The target is an FMN-binding protein from Thiodiazotropha: MKQKLKKIFGHKYPGLRIRYWTNDENTDQTAWILNEIGKVKPITFGVVVNNHQIASIAVLVFRESRGWEIKQTFFSDQFVGASLTERLRLNRHIDSISGATLSVIAMKKVARAALYLSRQVRLTSPAVSIKPNGDSSG

The starting design is a 73-residue minibinder: MTLDEYWDYEDALDEEIDRNPDVIAFVKKFREKKGKKPYIMDVGGVPAELSNDPEENRRISRRMRETLRRMAQ

Predicted starting complex, target first:
């Protein structure tokens, strides 16, 4: 997990804490609150993942004077239905926004992270056959 | 930035986020149905279920901090 998140974000996260929600009525659904630096300040995103695909991604808190265009529906709609390849890339092209490049990069990183993490949570879910995550003595 | 400085930064950020109306609305959408449980995880990947009790959540956060310190060899 740590190495894959470092690859997605392009830097270390020694204390990254991630809040998320699962849905017992729809085990394919997770929801995430994720932060990533745009230019100098963090951008806070809310992401919903259904069936290994982005169902929605929204900017919840934007703290800079430029790059806010990523909040607009025409941009965020590009992410809906996107999934993660084995190389941890989005399986579609996201058109950038002139003057908001760092914000676009941050949003793409967050989308990739949410998709990756949603797979990891399903593999370790307590309600499903979970492999022990410890040493097997023996 | 040190691990402790980063966590103090993250604590301050979470406090700001928790007061934000758009964050509250996003979270409320998922808390309205039974079975939408709040979780927190670190980069080590072991989730912990968040409580409605802030003191219990602080204990959870301290335990995650200690675990990450041990992993940072």
């Amino acid at each position: 997990m740590k190495q894959k998140l470092k690859k997605i974000f392009g830097h270390k996260y020694p204390g990254l804490r991630i809040r998320y929600w699962t849905n017992d009525e729809n085990t394919d659904q997770t929801a995430w609150i994720l932060n990533e630096i745009g230019k100098v300040k963090p951008i806070t995103f809310g992401v919903v993942v259904n069936n290994h695909q982005i169902a929605s991604i929204a900017v919840l808190v934007f703290r800079e004077s430029r790059g806010w265009e990523i909040k607009q529906t025409f941009f965020s709609d590009q992410f809906v239905g996107a999934s993660l390849t084995e190389r941890l890339r989005l399986n579609r092209h996201i058109d950038s926004i002139s003057g908001a490049t760092l914000s676009v990069i941050a949003m793409k990183k967050v989308a990739r992270a949410a998709l990756y993490l949603s797979r990891q949570v399903r593999l370790t879910s307590p309600a499903v056959s979970i492999k022990p995550n410890g040493d097997s003595s023996g | 930035m040190t691990l402790d400085e980063y966590w103090d930064y993250e604590d301050a950020l979470d406090e700001e986020i928790d007061r934000n109306p758009d964050v509250i609305a996003f979270v409320k959408k998922f808390r309205e149905k039974k079975g939408k449980k709040p979780y927190i995880m670190d980069v080590g990947g072991v989730p912990a279920e968040l409580s409605n009790d802030p003191e219990e959540n602080r204990r959870i956060s301290r335990r995650m901090r200690e675990t990450l310190r041990r992993m940072a060899q």

The site centres on the target's edge strand, Leu16 to Asn23, which pairs with the binder's first strand. The binder's first helix offers acidic side chains to target Arg17 and Arg19, while its second covers a hydrophobic patch including target Trp21, Ala31, Val48 and Leu60. All structures here are computed rather than measured, and every verdict on binding is a prediction from a modelled interface.

The Y6F, E10L, Y39I variant, set against the starting design, is a weaker predicted binder. Binder Glu10 forms a salt bridge and hydrogen bonds with target Arg17, whereas leucine only rests against target Pro14 and Gly15. Binder Ile39 preserves strand pairing but loses the tyrosine's contact with target Thr22. Either loss could matter, and the start remains the incumbent, our best design so far.

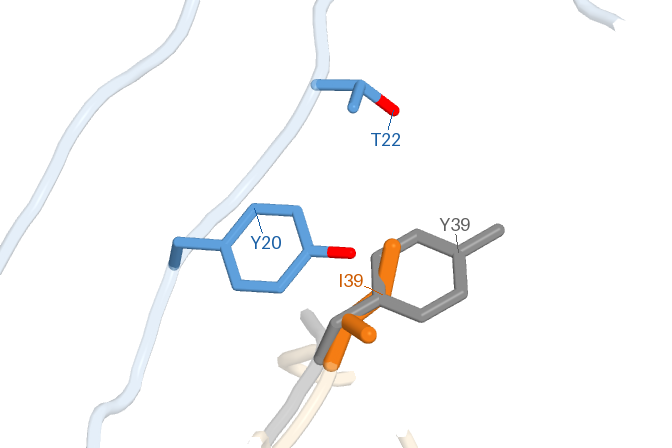
Y39I beside target Tyr20 and Thr22, with the old side chain gray, the new one orange and target residues blue. Dashes in these pictures mark polar contacts in a single prediction; the discussion ignores those that don't recur across predictions.

With D22I, K37L and V46Y installed, predicted binding is equivalent, so the incumbent stays. Binder position 22 still meets target Leu60, and position 46 still has no steady partner. Binder Leu37 loses a backbone hydrogen bond to target Thr22, a loss apparently tolerated or offset.

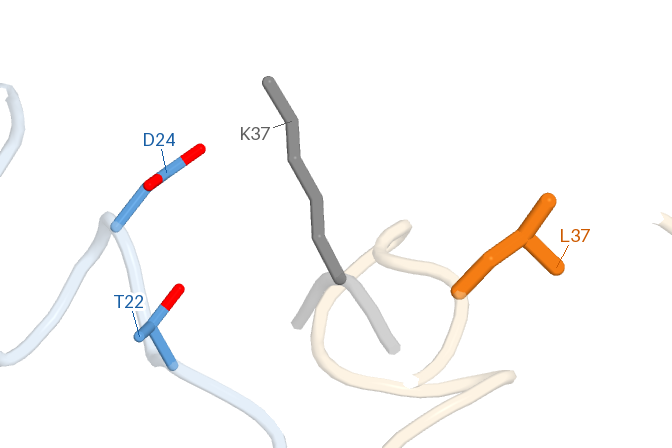
K37L with target Thr22 and Asp24.

If E10G, L13M and D14E are introduced, binding is expected to weaken greatly. These first-helix positions originally engage target Arg17, Arg19, Asn35 and Pro42. The variant cannot be placed reliably, so its contacts are unknown, though glycine removes a carboxylate and may also loosen the helix.

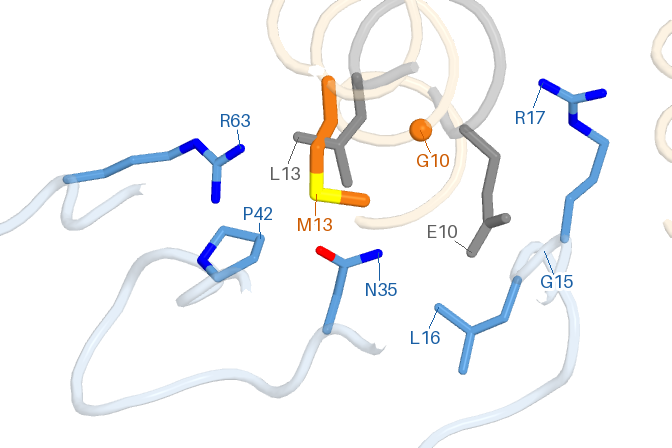
L13M and E10G with target Arg17, Asn35 and Pro42.

The likely effect of V27N, K36L and S61A is much stronger predicted binding. In the binder's second helix, Asn27 keeps valine's contact with target Trp21 and adds a hydrogen bond to it. On the first strand, Leu36 reaches target Thr22 as well as Asn23, and binder Tyr39 gains a hydrogen bond to target Asp24. Binder Ala61 gives up serine's hydrogen bond to target Arg17. A better fit around the tryptophan and its strand plausibly outweighs that loss, but no single mutation can claim the credit. All three pass into the new incumbent.

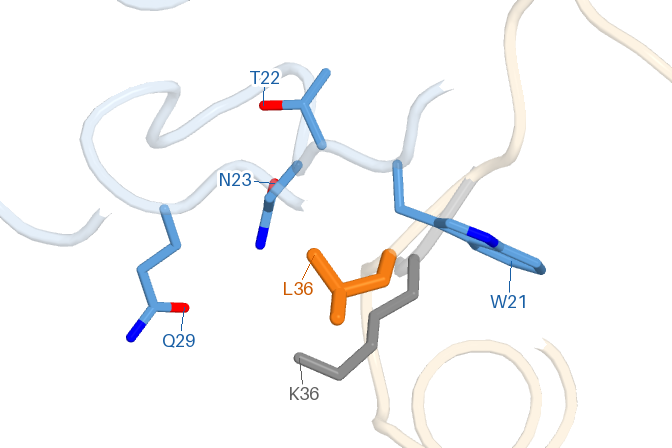
K36L with target Trp21, Thr22, Asn23 and Gln29.

For V43A against this incumbent, the prediction is a tie, and valine stays. In this binder loop, alanine still touches target Lys2 but loses both the packing and the backbone hydrogen bond with target Leu16, suggesting that these contribute little.

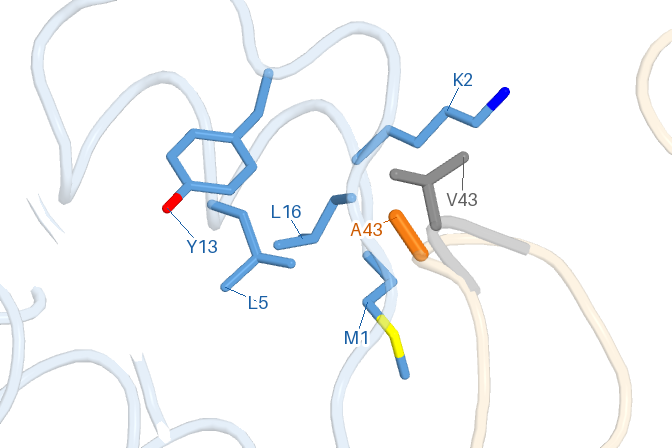
V43A with target Lys2, Leu5 and Leu16.

The F30Y variant is a far weaker predicted binder than the incumbent. Either ring, projecting from the second helix, contacts target Trp21, Ala31 and Val48, so the partners alone do not explain the drop. The added hydroxyl may fit poorly at that depth in the patch. Elsewhere, binder Glu49 approaches the like-charged target Asp24, and binder Val43 loses its backbone bond.

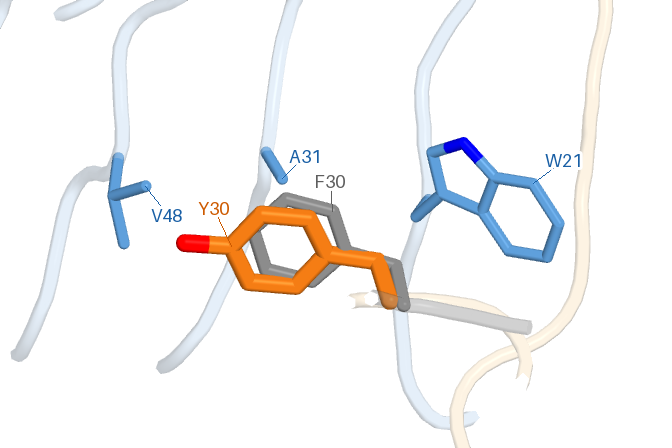
F30Y with target Trp21, Ala31 and Val48.

With V43K installed, the design is modelled as an equivalent binder and is not retained. Lysine keeps the backbone bond to target Leu16, trading side-chain contact there for hydrogen bonds to the backbone of target Tyr13 and Pro14. This loop position seems to accept quite different chemistries.

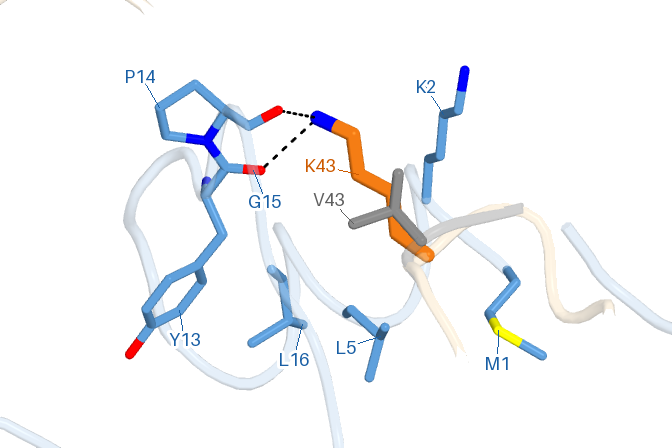
V43K with target Lys2, Tyr13, Pro14 and Leu16.

If D18Y, P47L and R65D are introduced, predicted binding weakens. Binder Leu47, unlike proline, makes backbone hydrogen bonds with target Val128 and Ile130, and binder Asp65 gains a salt bridge to target Arg17. However, binder Tyr18 replaces a salt bridge to target Arg19 with packing against that arginine and target Ile33. The lost charge pair may outweigh the gains, though the mutations are not separated here.

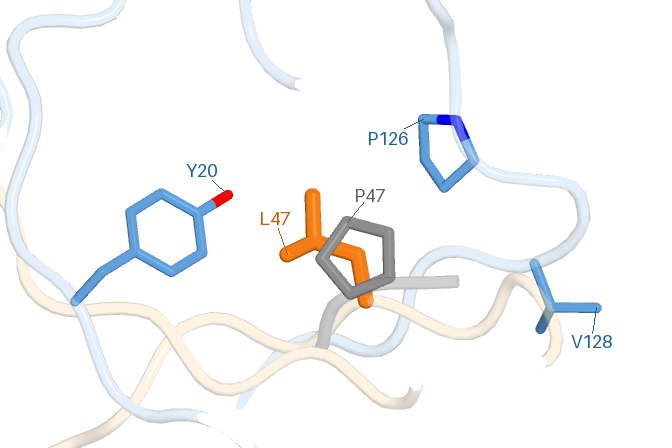
P47L with target Tyr20, Pro126 and Val128.

The expected effect of L13D, D14S and A61S is much weaker binding, and no dependable bound arrangement emerges. Binder Asp13 puts a charge where leucine lay against target Asn35 and Pro42, while binder Ser14 lacks the carboxylate that bridged target Arg17 and Arg19. These seem likelier causes than the return to serine at 61.

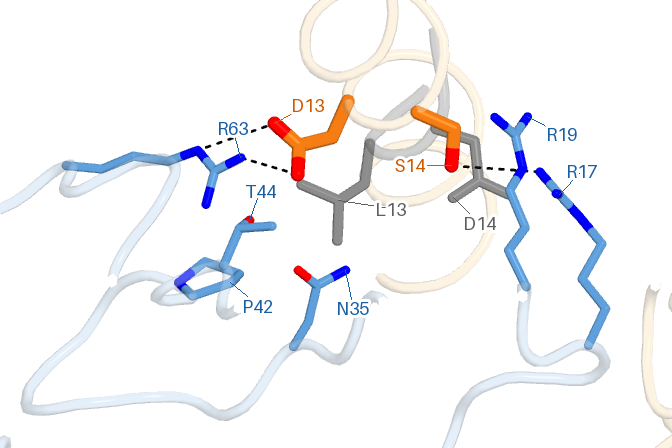
L13D and D14S with target Arg17, Arg19, Asn35 and Pro42.

For R31F, P38F and M41S against the incumbent, the computed verdict is far worse. Binder positions 31 and 38 both lose contact with target Trp21, and the hydrogen bond from binder Asn27 disappears. Binder Met41 had nestled against target Met1, Tyr20 and Trp32 while pairing with Ile18; serine merely grazes target Leu16. The strand appears to lose hydrophobic support on both faces.

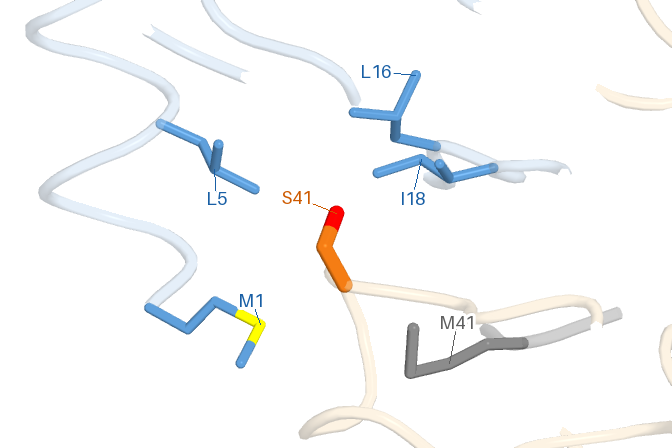
M41S with target Met1, Leu5, Leu16 and Ile18, the old binder superimposed on the new pose.

The Y6H, N20S, L36R variant, set against the incumbent, is predicted to bind more weakly. Binder Arg36 gains a salt bridge to target Glu25, but binder His6 lets go of target Pro14 and Gly15, and binder Ser20 scarcely reaches target Val61. The new charge pair apparently cannot repay the lost packing.

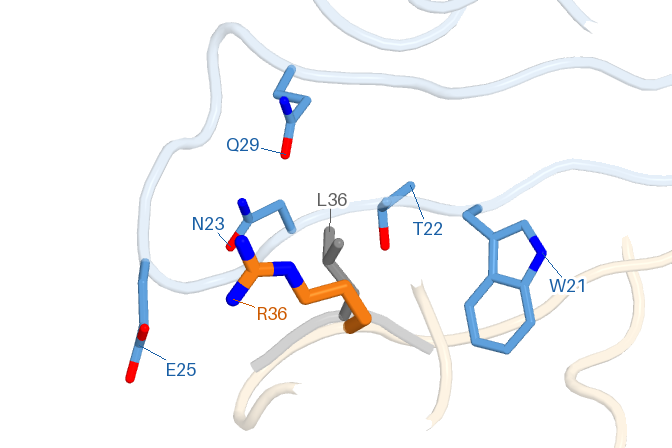
L36R with target Trp21, Asn23 and Glu25.

With L13Y installed, the design is expected to be a markedly inferior binder. The tyrosine keeps contact with target Pro42 but exchanges target Asn35 for Arg63, and the contacts of binder Trp7 and Glu10 rearrange. The ring may be too bulky to let the first helix sit as before.

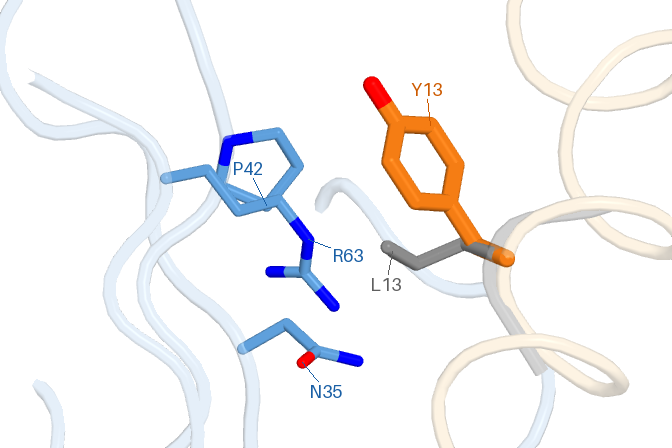
L13Y with target Asn35, Pro42 and Arg63.

If P47R is introduced, predicted binding improves, making this the new incumbent. Proline, in the binder's second strand, only brushes target Tyr20. Arginine lies against target Pro126 and forms backbone hydrogen bonds with target Val128 and Ile130, although binder Glu10 loses its salt bridge. Leucine made the same backbone bonds earlier, so the gain probably comes from replacing proline, which has no amide hydrogen and suits strand pairing poorly. That earlier variant may have been held back by its other mutations.

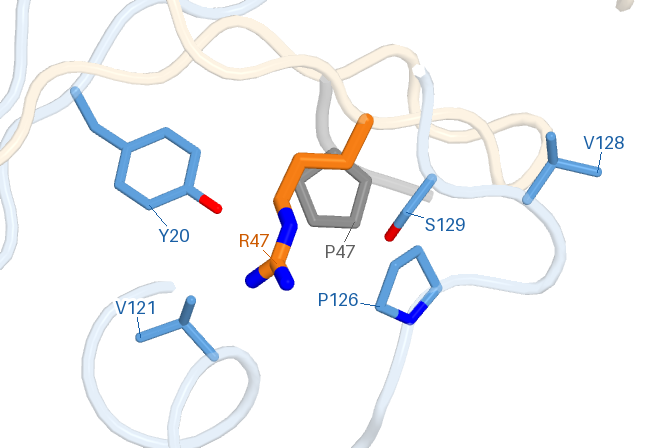
P47R with target Tyr20, Pro126 and Val128.

The predicted effect of D42S is weaker binding. Neither residue at this first-strand position does more than skim the target around Leu16, so direct contacts explain little. The cost may be indirect, since binder Glu10 loses contacts with target Arg17 and binder Leu36 leaves target Trp21.

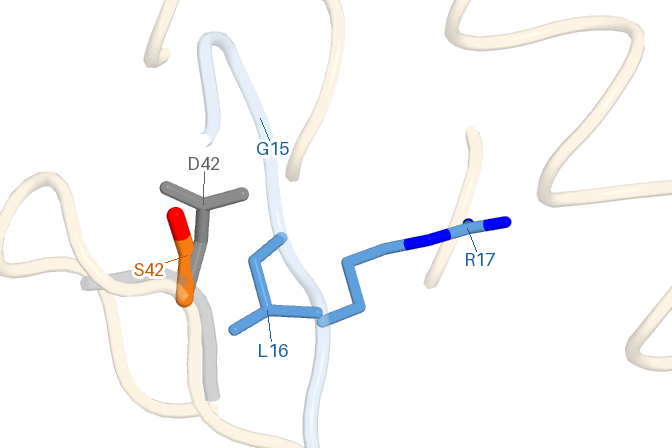
D42S with target Gly15, Leu16 and Arg17.

For P38L, D42N and A61G against the incumbent, the prediction is worse. Binder Leu38 adds contact with target Tyr20, binder Asn42 bonds to the backbone of target Gly15, and binder Gly61 remains peripheral. Meanwhile binder Tyr6 loses its own bond to that Gly15, and binder Val43 and Leu50 lose packing. Both replacements of Asp42 accompany a decline, but this one is not isolated.

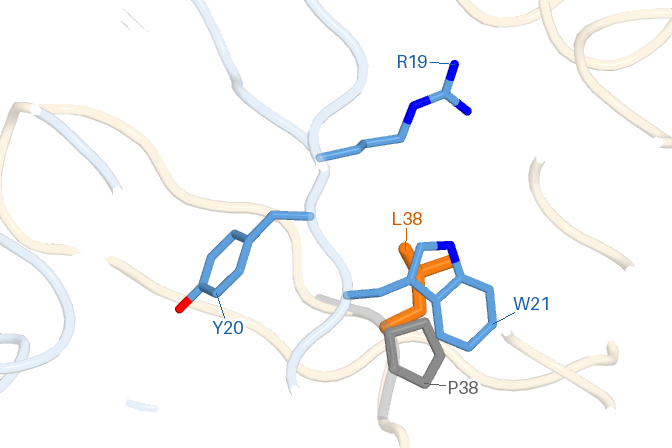
P38L with target Arg19, Tyr20 and Trp21.

The D22E, N27R, K37V variant is modelled as a far weaker binder than the incumbent. Binder Arg27 forfeits the hydrogen bond to target Trp21 and brings positive charge near target Arg19. Binder Val37 keeps strand pairing but loses lysine's salt bridge to target Asp24, while binder Glu22 still meets target Leu60. Poorer charge matching is a reasonable inference.

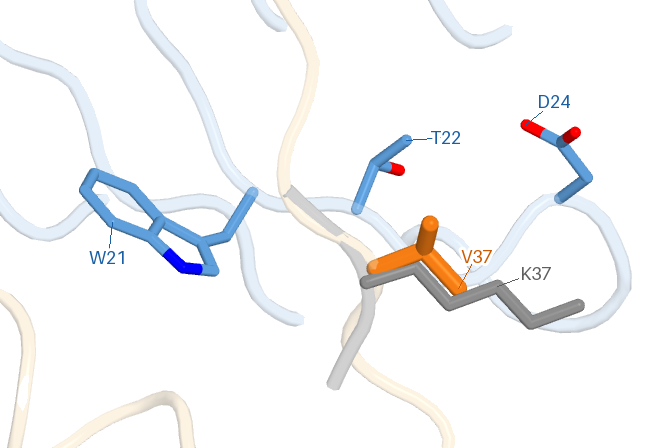
K37V with target Trp21, Thr22 and Asp24.

With D11N, L36E and E66I installed, predicted binding is far poorer, and the binder shifts on the target. Binder Asn11 reduces a salt bridge with target Arg17 to a hydrogen bond, and binder Glu36 keeps target Trp21 but loses Asn23. Binder position 66 has no lasting contact either way. The shift makes blame hard to assign.

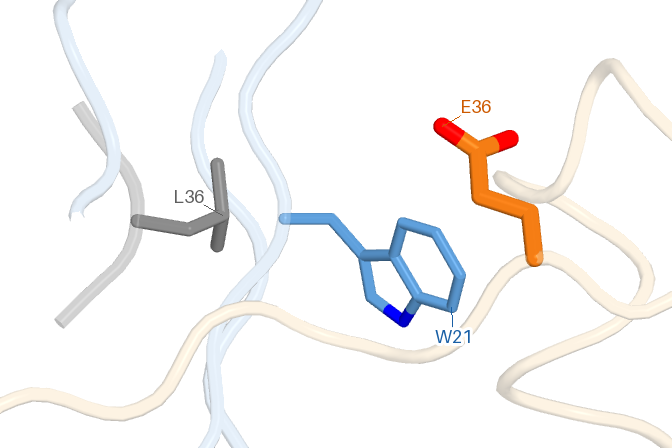
L36E with target Trp21, the old binder superimposed on the new pose.

If F30Q, R31Y and S51T are introduced, binding is expected to stay about the same, and the incumbent stands. Binder Gln30 retains target Trp21 and Ala31 but not Val48, binder Tyr31 meets the tryptophan as arginine did, and binder Thr51 stays clear. Binder Asn27 loses its hydrogen bond without evident net cost. Since glutamine is tolerated in this company, the trouble with Tyr30 may be shape more than polarity.

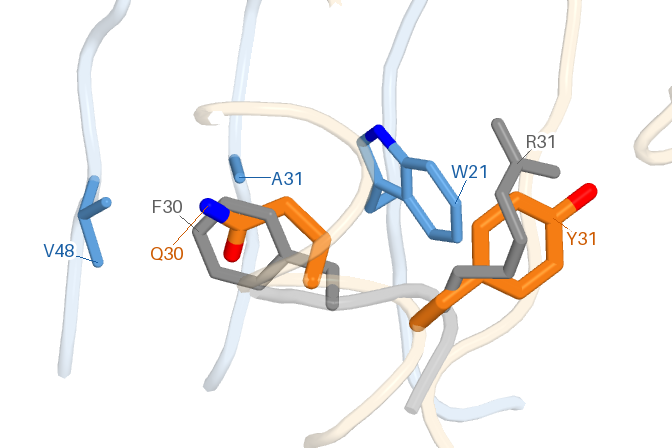
F30Q and R31Y with target Trp21, Ala31 and Val48.

The best design overall carries V27N, K36L, P47R and S61A, and is predicted to bind far better than the start: MTLDEYWDYEDALDEEIDRNPDVIAFNKKFREKKGLKPYIMDVGGVRAELSNDPEENRRIARRMRETLRRMAQ

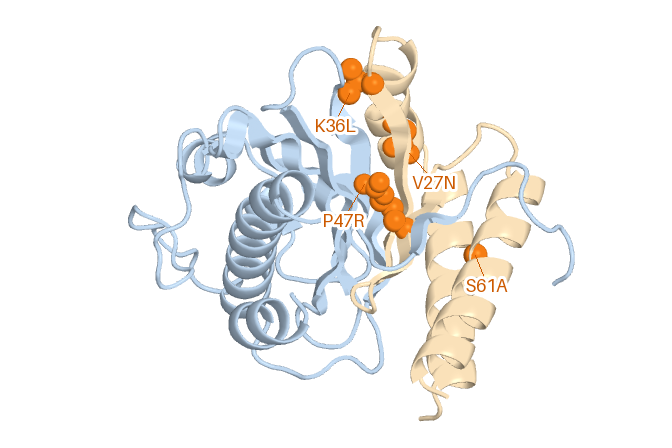
The final complex, with the target pale blue, the binder pale orange and side chains that differ from the start as orange spheres.

For this target, the predictions favor a binder that pairs one strand with target Ile18 to Thr22 and another with target Val128 to Ile130. That second pairing appears when binder position 47 is freed of proline, with arginine the substitution supported on its own. Along the first helix, they favor acids at binder positions 10, 11, 14 and 18, facing target Arg17 and Arg19, although that evidence comes from combined mutations. Leucine suits position 13, and aspartate is worth keeping at 42.

Around target Trp21 and its hydrophobic patch, the preferred binder has Phe26, Phe30, a small neutral Asn27 and Leu36, with Met41 supplying a long nonpolar side chain farther along the strand. Binder position 43 is permissive. The predictions argue against tyrosine at 13 or 30 and, less directly, against a small polar residue at 41, a charged one at 36 or a positive charge near target Arg19.